# A two-helix minibinder on the Asp31 to Tyr127 face of NR(I)

## The starting design and how it sits

The target is nitrogen regulation protein NR(I) from *Symmachiella dynata*, a response regulator of nitrogen metabolism. Every structure and every change in binding described here comes from a computer model judging predicted interfaces, not from a measurement.

Target sequence: MSMKPFCDRADTLIANYNTQHTVLIIDDDPDITLCLEMVLANYDVNVIRDYGGHFGAWDAAQNTPDVIITDIAMPNGDGQLVLQSVKSEQQTADIPVLVLTGQRDESLASQLRQLGAACILYKPVHYQSLLNEILKHVPLRKLHGAMANSNRT

The binder is a 64-residue minibinder that lays two helices on the target.

Starting design: SEEQKEIVREIIRNLRRSIYHLARFGKRENKEKGLSEEEFEIIMDTLDALTEAKFNFQKLLAAL

Backbone model:
């Protein structure tokens, strides 16, 4: 058969069984979300960006991302909402949550670990370190040469 | 003073502009040509440095 009718589901099951992974970024600072998208540009990954904890918690439930990066000190006071929501629900409780914080406070860090944070990262964000932490939790496929040139928008 | 604060705000705005342009440049080059490992590292190191500078000036602004 030189031409098989394409089937989105069949191609997903056969050619790309290692489906594109999803990273959810929740931070009210658009510079952080933009820079993390750039960091991940060499990887085959779907990036979802949210700018508040309420939408972030909703998108975690709807999309069940492979890893969540969330700011804890967002201005509207919903910084811990994502961590609490994700860890309190069975369908999302196993998703690793990497927390960003500008405050080096061991009491806060202990609190966040007790709430289930997989890692606590301190601002200013070092994007190579953040990438390395993401890679510990999700096996992103690195794009090379020709694949990078044909990468999706 | 308000004059001091405004000088620091302008520095922060310039850092944000640099971050924006460099990140978008990196995304565009990767999409169109693919970045070498060296190019990727230089862009990433530069974004890290700009982000650290912005953070420090934000702290300075809050202290004034």
């Amino acid at each position: 058969m030189s031409m098989k009718p394409f089937c989105d589901r069949a191609d997903t099951l056969i050619a790309n069984y290692n489906t594109q992974h999803t990273v959810l970024i929740i931070d009210d600072d658009p510079d952080i979300t933009l820079c993390l998208e750039m960091v991940l540009a060499n990887y085959d990954v779907n990036v979802i960006r949210d700018y508040g904890g309420h939408f972030g918690a909703w998108d975690a439930a709807q999309n069940t991302p492979d890893v969540i990066i969330t700011d804890i000190a967002m201005p509207n006071g919903d910084g811990q909402l994502v961590l609490q929501s994700v860890k309190s629900e069975q369908q999302t409780a196993d998703i690793p949550v990497l927390v960003l914080t500008g405050q080096r406070d061991e009491s806060l860090a202990s609190q966040l670990r007790q709430l289930g944070a997989a890692c606590i990262l301190y601002k200013p964000v070092h994007y190579q370190s953040l990438l390395n932490e993401i890679l510990k939790h999700v096996p992103l496929r690195k794009l090379h040469g020709a694949m990078a040139n044909s990468n999706r928008t | 003073s308000e004059e001091q604060k405004e000088i620091v705000r302008e520095i922060i705005r310039n850092l944000r502009r640099s971050i924006y342009h460099l990140a978008r440049f990196g995304k565009r080059e990767n999409k169109e040509k693919g970045l070498s490992e060296e190019e990727f590292e230089i862009i990433m190191d530069t974004l890290d440095a700009l982000t650290e500078a912005k953070f420090n000036f934000q702290k300075l602004l809050a202290a004034l």

Helix 1 faces the target's acidic and greasy stretch. Binder Arg16 forms a salt bridge with target Asp31, Ile19 packs on the same aspartate, and Tyr20 and Ala23 cover target Leu34. Further along, Lys27 pairs with target Glu37 and packs on Met38. Helix 2 brings the hydrophobic centre: Phe40 on target Met38, Met44 on Val39 and Tyr127, and Leu47 on Cys35. Towards its far end, Thr51 touches target Tyr127, Glu52 and Phe55 reach Pro124, and Phe55 also covers Lys123. Lys54 makes salt bridges with target Asp29 and Asp31.

## The tail end of helix 1

The opening round makes the substitution E32D. Glu32 lies near the end of helix 1, where it only grazes target Asn149. Predicted affinity is essentially unchanged, so the starting design remains the current lead. Asp32 keeps the negative charge on a shorter side chain and finds no lasting partner on the target. The likely reason for the flat result is that there was little contact to lose.

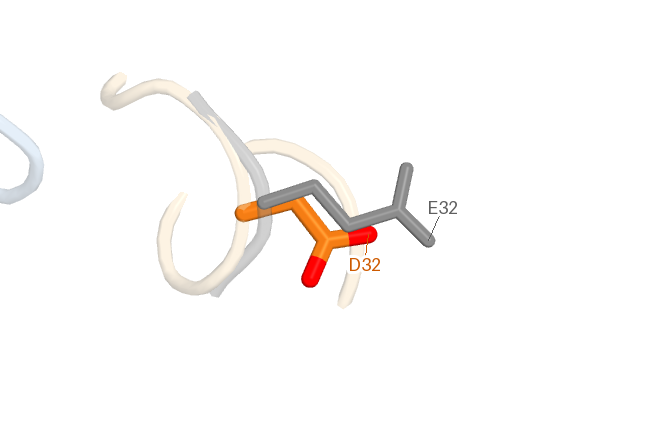
E32D in close-up, with the old side chain in gray and the new one in orange; target residues are blue in these views, but none is close enough to be drawn here. Each close-up shows one of several predicted models, with close polar atoms joined by dashes; the text goes by what most predictions agree on, which may be fewer bonds.

The next round tries E32H at the same position, replacing that grazing, negatively charged side chain with an aromatic ring that can be neutral or positive. Again the model sees no real difference, and the lead stays put. His32 has no stable target contact either, which fits the idea that this position sits at the margin of the interface.

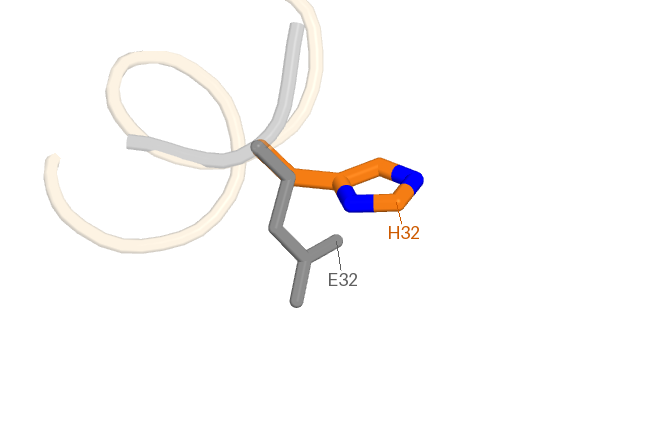
E32H in close-up, with no target residue near enough to be drawn.

## Helix 2 beside Val39, Lys123 and Tyr127

M44Q moves to the middle of helix 2, where Met44 packs on target Val39 and Tyr127. The glutamine version is predicted to bind more weakly, and the lead is kept. The model no longer settles on a trustworthy placement, so no new contacts can be read. Glutamine is similar in length to methionine but polar, and probably suits these hydrophobic neighbours less well.

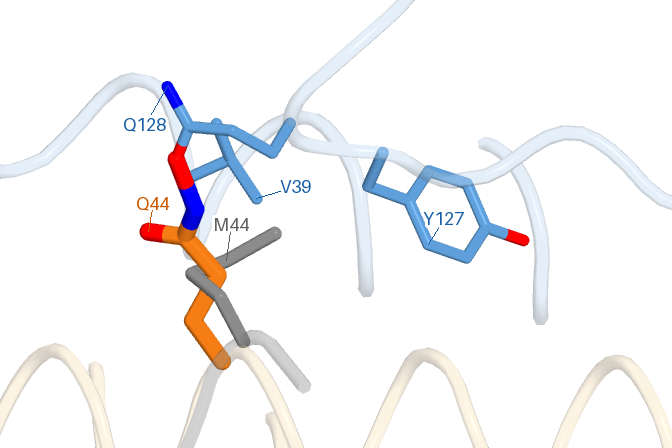
M44Q in close-up, with target residues Val39, Tyr127 and Gln128.

F55L addresses the far end of helix 2, where Phe55 lies against target Lys123 and Pro124. This is a poorer predicted binder, and it is set aside. The placement is again too uncertain for the contacts of Leu55 to be described. Leucine is still hydrophobic but smaller and not aromatic, so lost contact surface is a reasonable guess.

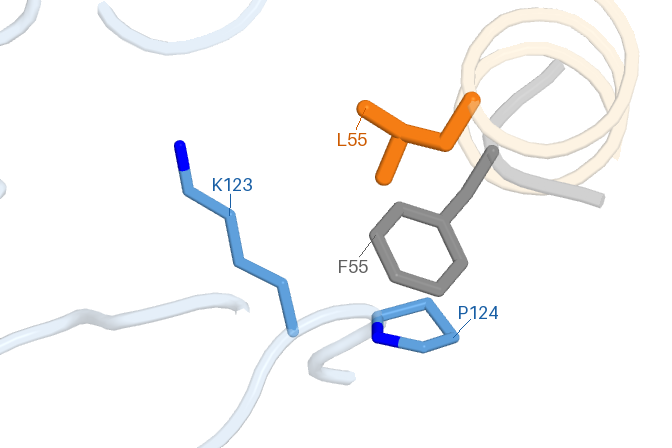
F55L in close-up, with target residues Lys123 and Pro124.

D48G removes a whole side chain from helix 2. Asp48 packs on target His126, and its carboxylate hydrogen-bonds to the backbone of Tyr127. The glycine variant is predicted to bind more tightly, and it becomes the current lead. Gly48 merely brushes target Val125 and Tyr127, so the gain comes despite a lost hydrogen bond, and the contacts do not explain it. One possibility is that burying the charged group costs more than its hydrogen bond repays.

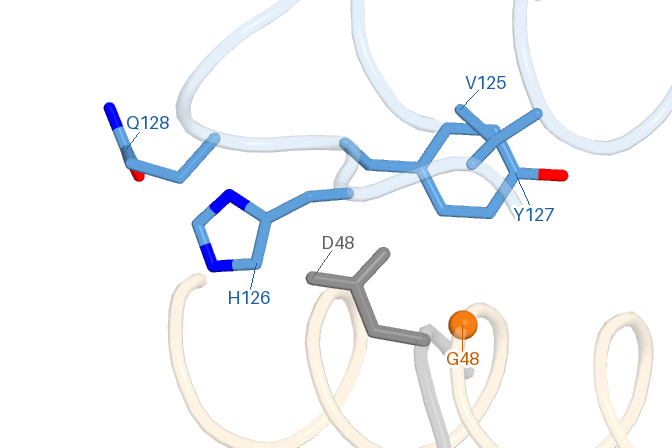
D48G in close-up, with target residues Val125, His126, Tyr127 and Gln128.

## Asn30 and the core of helix 2

N30L returns to helix 1, where the side chain of Asn30 hydrogen-bonds to the backbone of target Ala41. Predicted affinity is lower, and the D48G design remains the lead. Leu30 does pack on target Ala41, Asn42 and Ala146, but the binder shifts. Arg16 now packs on Asp31 and Met44 on Met38, while Lys27 and Ile43 let go of Met38 and Phe40 leaves Val39. The new hydrophobic contact may simply cost too much elsewhere.

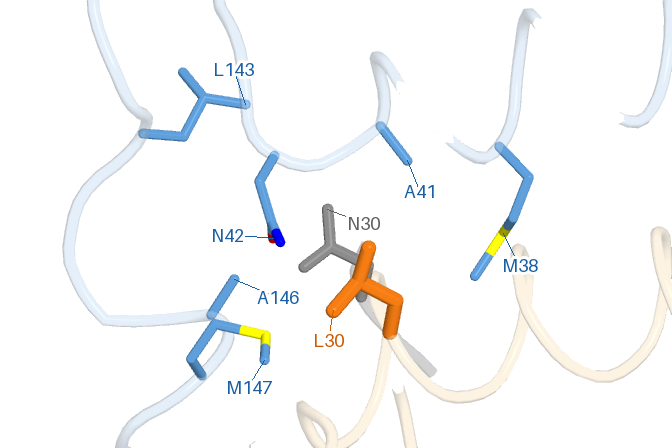
N30L in close-up, with target residues Met38, Ala41, Asn42, Leu143, Ala146 and Met147.

Two substitutions arrive together in the following round, E39K and L47Y. Glu39 has no steady target contact, whereas Leu47 packs on target Cys35 and Met38. The pair is predicted to bind far more weakly, and the lead does not change. No reliable placement emerges. Tyrosine is much bulkier than leucine and carries a hydroxyl, which could disturb a snug hydrophobic spot, but the charge reversal at position 39 came with it and the two effects cannot be separated.

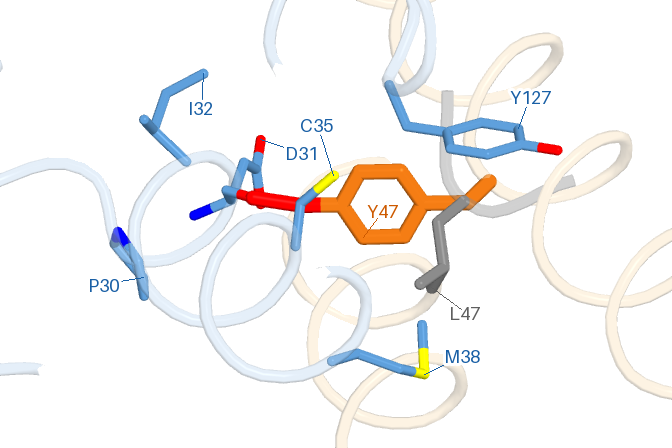
L47Y in close-up, with target residues Pro30, Asp31, Ile32, Cys35, Met38 and Tyr127.

## The Asp31 edge and the Lys123 edge

Another paired round combines R16H on helix 1 with F55M on helix 2. Arg16 holds target Asp31 through a salt bridge, and Phe55 now packs on Pro124. Together they give a much better predicted binder, which takes over as the lead. His16 hydrogen-bonds to Asp31 and packs on it, while Met55 lies on Lys123. The binder also shifts: Phe40 trades target Val39 for Tyr127, Met44 reaches Met38, and Asp45 hydrogen-bonds to His126. In exchange, Asn30 loses its bond to the Ala41 backbone, and binder Glu37 loses a salt bridge with target Lys142. The better central packing may account for the gain, though neither substitution can claim it alone.

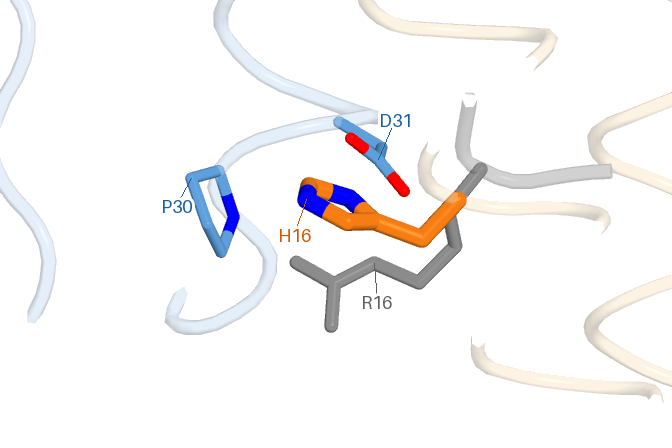
R16H in close-up, with target residues Pro30 and Asp31.

## Both helices over Asp31, Met38 and Tyr127

E41D shortens an acidic side chain on helix 2; Glu41 makes only slight contact with target Tyr127. The change lowers predicted affinity, and the lead stands. Asp41 brushes Gln128 instead. Nearby, Phe40 gives up Tyr127 for Val39 and Asn42, Met44 loses Met38, and Ile43 gains it. Contacts are exchanged rather than simply lost, so they do not fully explain the drop.

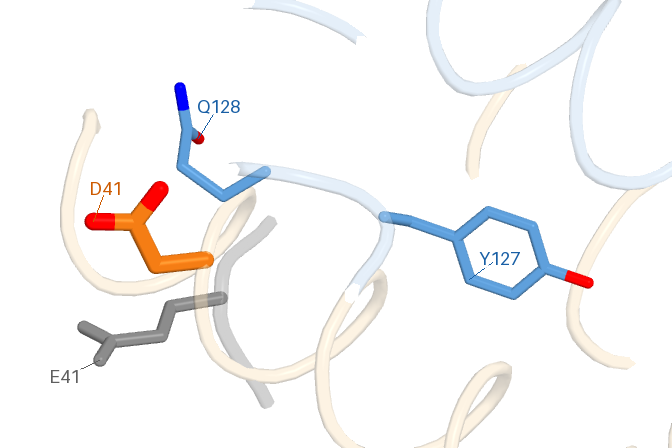
E41D in close-up, with target residues Tyr127 and Gln128.

I19M swaps one hydrophobic residue for another on helix 1, where Ile19 packs on target Asp31. It is predicted to bind far more weakly and is not carried forward. Met19 still packs on Asp31, and Asn30 even regains its hydrogen bond to the Ala41 backbone, but the binder as a whole shifts. Methionine is longer and more flexible than isoleucine, which may upset the fit, yet the listed contacts do not account for so large a loss.

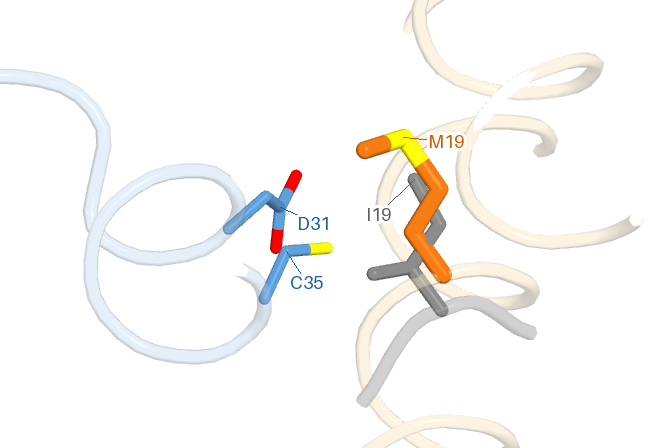
I19M in close-up, with target residues Asp31 and Cys35.

M44Y comes back to Met44, which in this lead packs on target Met38, Val39 and Tyr127. The tyrosine version is a far poorer predicted binder, and the lead is unchanged. The model offers no dependable placement for it. A rigid ring with a polar hydroxyl is probably a bad match for a spot filled by a slim, flexible side chain.

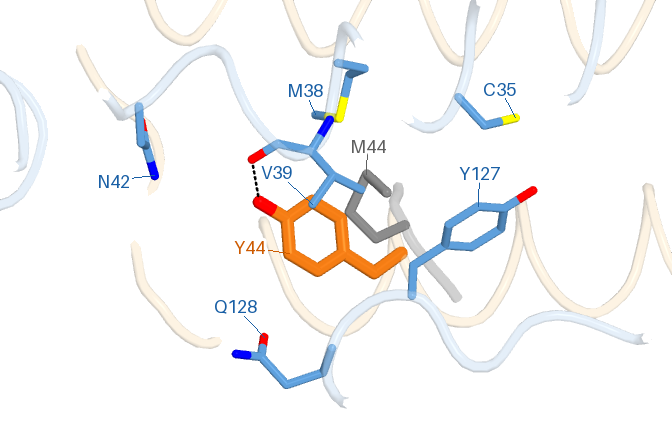
M44Y in close-up, with target residues Cys35, Met38, Val39, Asn42, Tyr127 and Gln128.

A23F and F40Y are then made together. Ala23 on helix 1 packs on target Leu34; Phe40 on helix 2 packs on Met38 and Tyr127. The double variant is predicted to bind far more weakly, so the lead holds, and once more the placement cannot be trusted. Phenylalanine adds much bulk where alanine sits close, and tyrosine adds a hydroxyl to a hydrophobic contact. Either could do harm, and this round cannot tell which does.

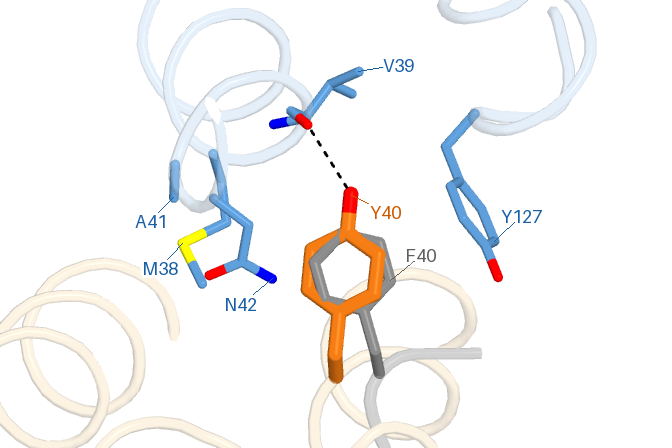
F40Y in close-up, with target residues Met38, Val39, Ala41, Asn42 and Tyr127.

## Around Asn42, Asp31 and Lys123

N30I revisits Asn30, which now hydrogen-bonds to target Asn42. Predicted affinity stays about level, and the lead is retained. Ile30 skims target Met38, Ala41 and Asn42 without a firm hold. Light hydrophobic contact may roughly offset the lost hydrogen bond.

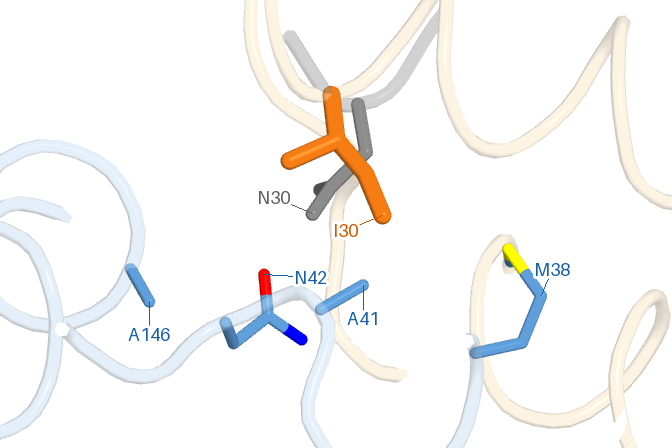
N30I in close-up, with target residues Met38, Ala41, Asn42 and Ala146.

N30A and M44F form the next pair, altering the Asn42 hydrogen bond and the methionine over Met38, Val39 and Tyr127. The combination is predicted to bind more weakly, and the lead remains. Ala30 packs on Ala41, and its backbone hydrogen-bonds to target His144. Phe44 keeps Val39 and Tyr127 but not Met38. Lys27 gains packing on target Glu37, and the backbones of Lys31 and Leu35 bond to His144 and Asn42. Against this, Asp45 loses His126, Glu52 loses Pro124 and Met55 loses Lys123. The losses along helix 2 may outweigh the gains, but the two substitutions cannot be judged separately.

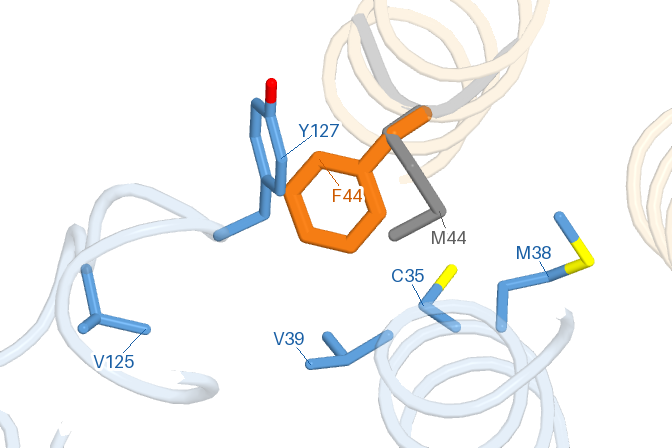
M44F in close-up, the old binder laid onto the new placement, with target residues Cys35, Met38, Val39, Val125 and Tyr127.

Y20Q replaces a large aromatic residue on helix 1; Tyr20 by now has only a faint contact with target Leu34. The glutamine variant is predicted to bind more tightly and becomes the current lead. Gln20 hydrogen-bonds to Asp31, and a polar side chain beside that charged residue is a plausible source of the gain.

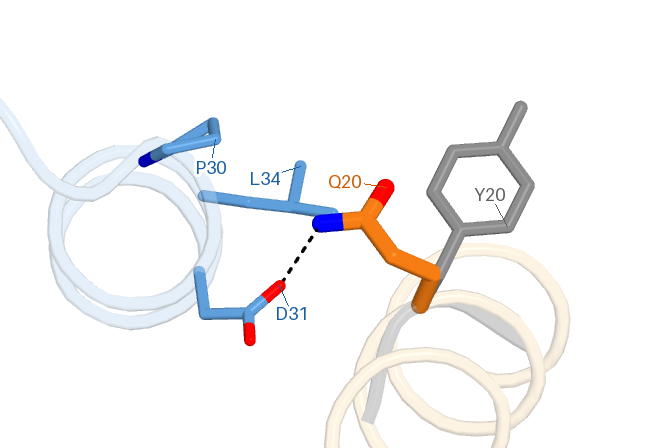
Y20Q in close-up, with target residues Pro30, Asp31 and Leu34.

M55F puts phenylalanine back at position 55, where Met55 packs on target Lys123. It is a poorer predicted binder than the lead, which stays in place. Phe55 itself touches more, packing on Gly102, Lys123 and Pro124, but the binder shifts. Lys27 packs on target Glu37 and Phe40 gains Val39 and Asn42, while Phe40 loses Tyr127, Met44 loses Met38 and Asp45 loses His126. The bulkier ring may gain local contact at the expense of the centre.

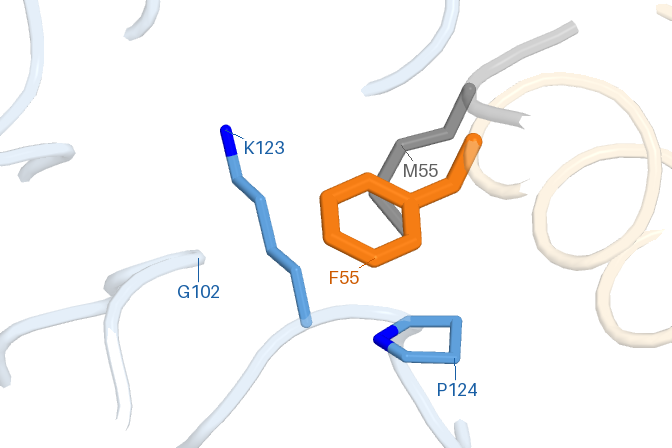
M55F in close-up, with target residues Gly102, Lys123 and Pro124.

The overall best is therefore the Y20Q design, which also carries D48G, R16H and F55M. It is predicted to bind far more tightly than the starting design.

Final design: SEEQKEIVREIIRNLHRSIQHLARFGKRENKEKGLSEEEFEIIMDTLGALTEAKMNFQKLLAAL

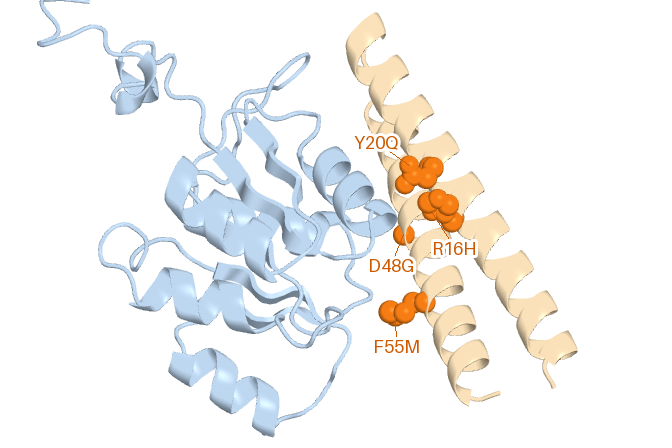
The whole final complex, with the target in pale blue, the binder in pale orange, and the side chains that differ from the starting design as orange spheres.

## What this target wants from a binder

The predictions favor a hydrophobic centre flanked by polar and charged contacts. At the centre, position 44 favors methionine against target Met38, Val39 and Tyr127: glutamine and tyrosine both fare worse, as does phenylalanine, though that was tried only alongside N30A. Leu47 on Cys35, Ala23 on Leu34 and Phe40 on Met38 and Tyr127 look worth keeping, with some doubt, since each was changed only as part of a pair.

Target Asp31 calls for partners that can hydrogen-bond or carry positive charge. Gln20 is supported on its own, His16 only together with Met55, and Lys54 was never varied. Beside them, Ile19 appears to need its compact shape. At position 55, methionine is favored over phenylalanine in the later design, and leucine did worse than phenylalanine in the starting one.

Position 30 tolerates isoleucine but not leucine, position 41 prefers glutamate to aspartate, and position 32 hardly matters. At position 48, glycine is favored over aspartate despite the lost hydrogen bond. What to avoid, on these predictions, is polarity or rigid bulk at position 44, and any local gain in contact that pulls Phe40 and Met44 away from Tyr127 and Met38.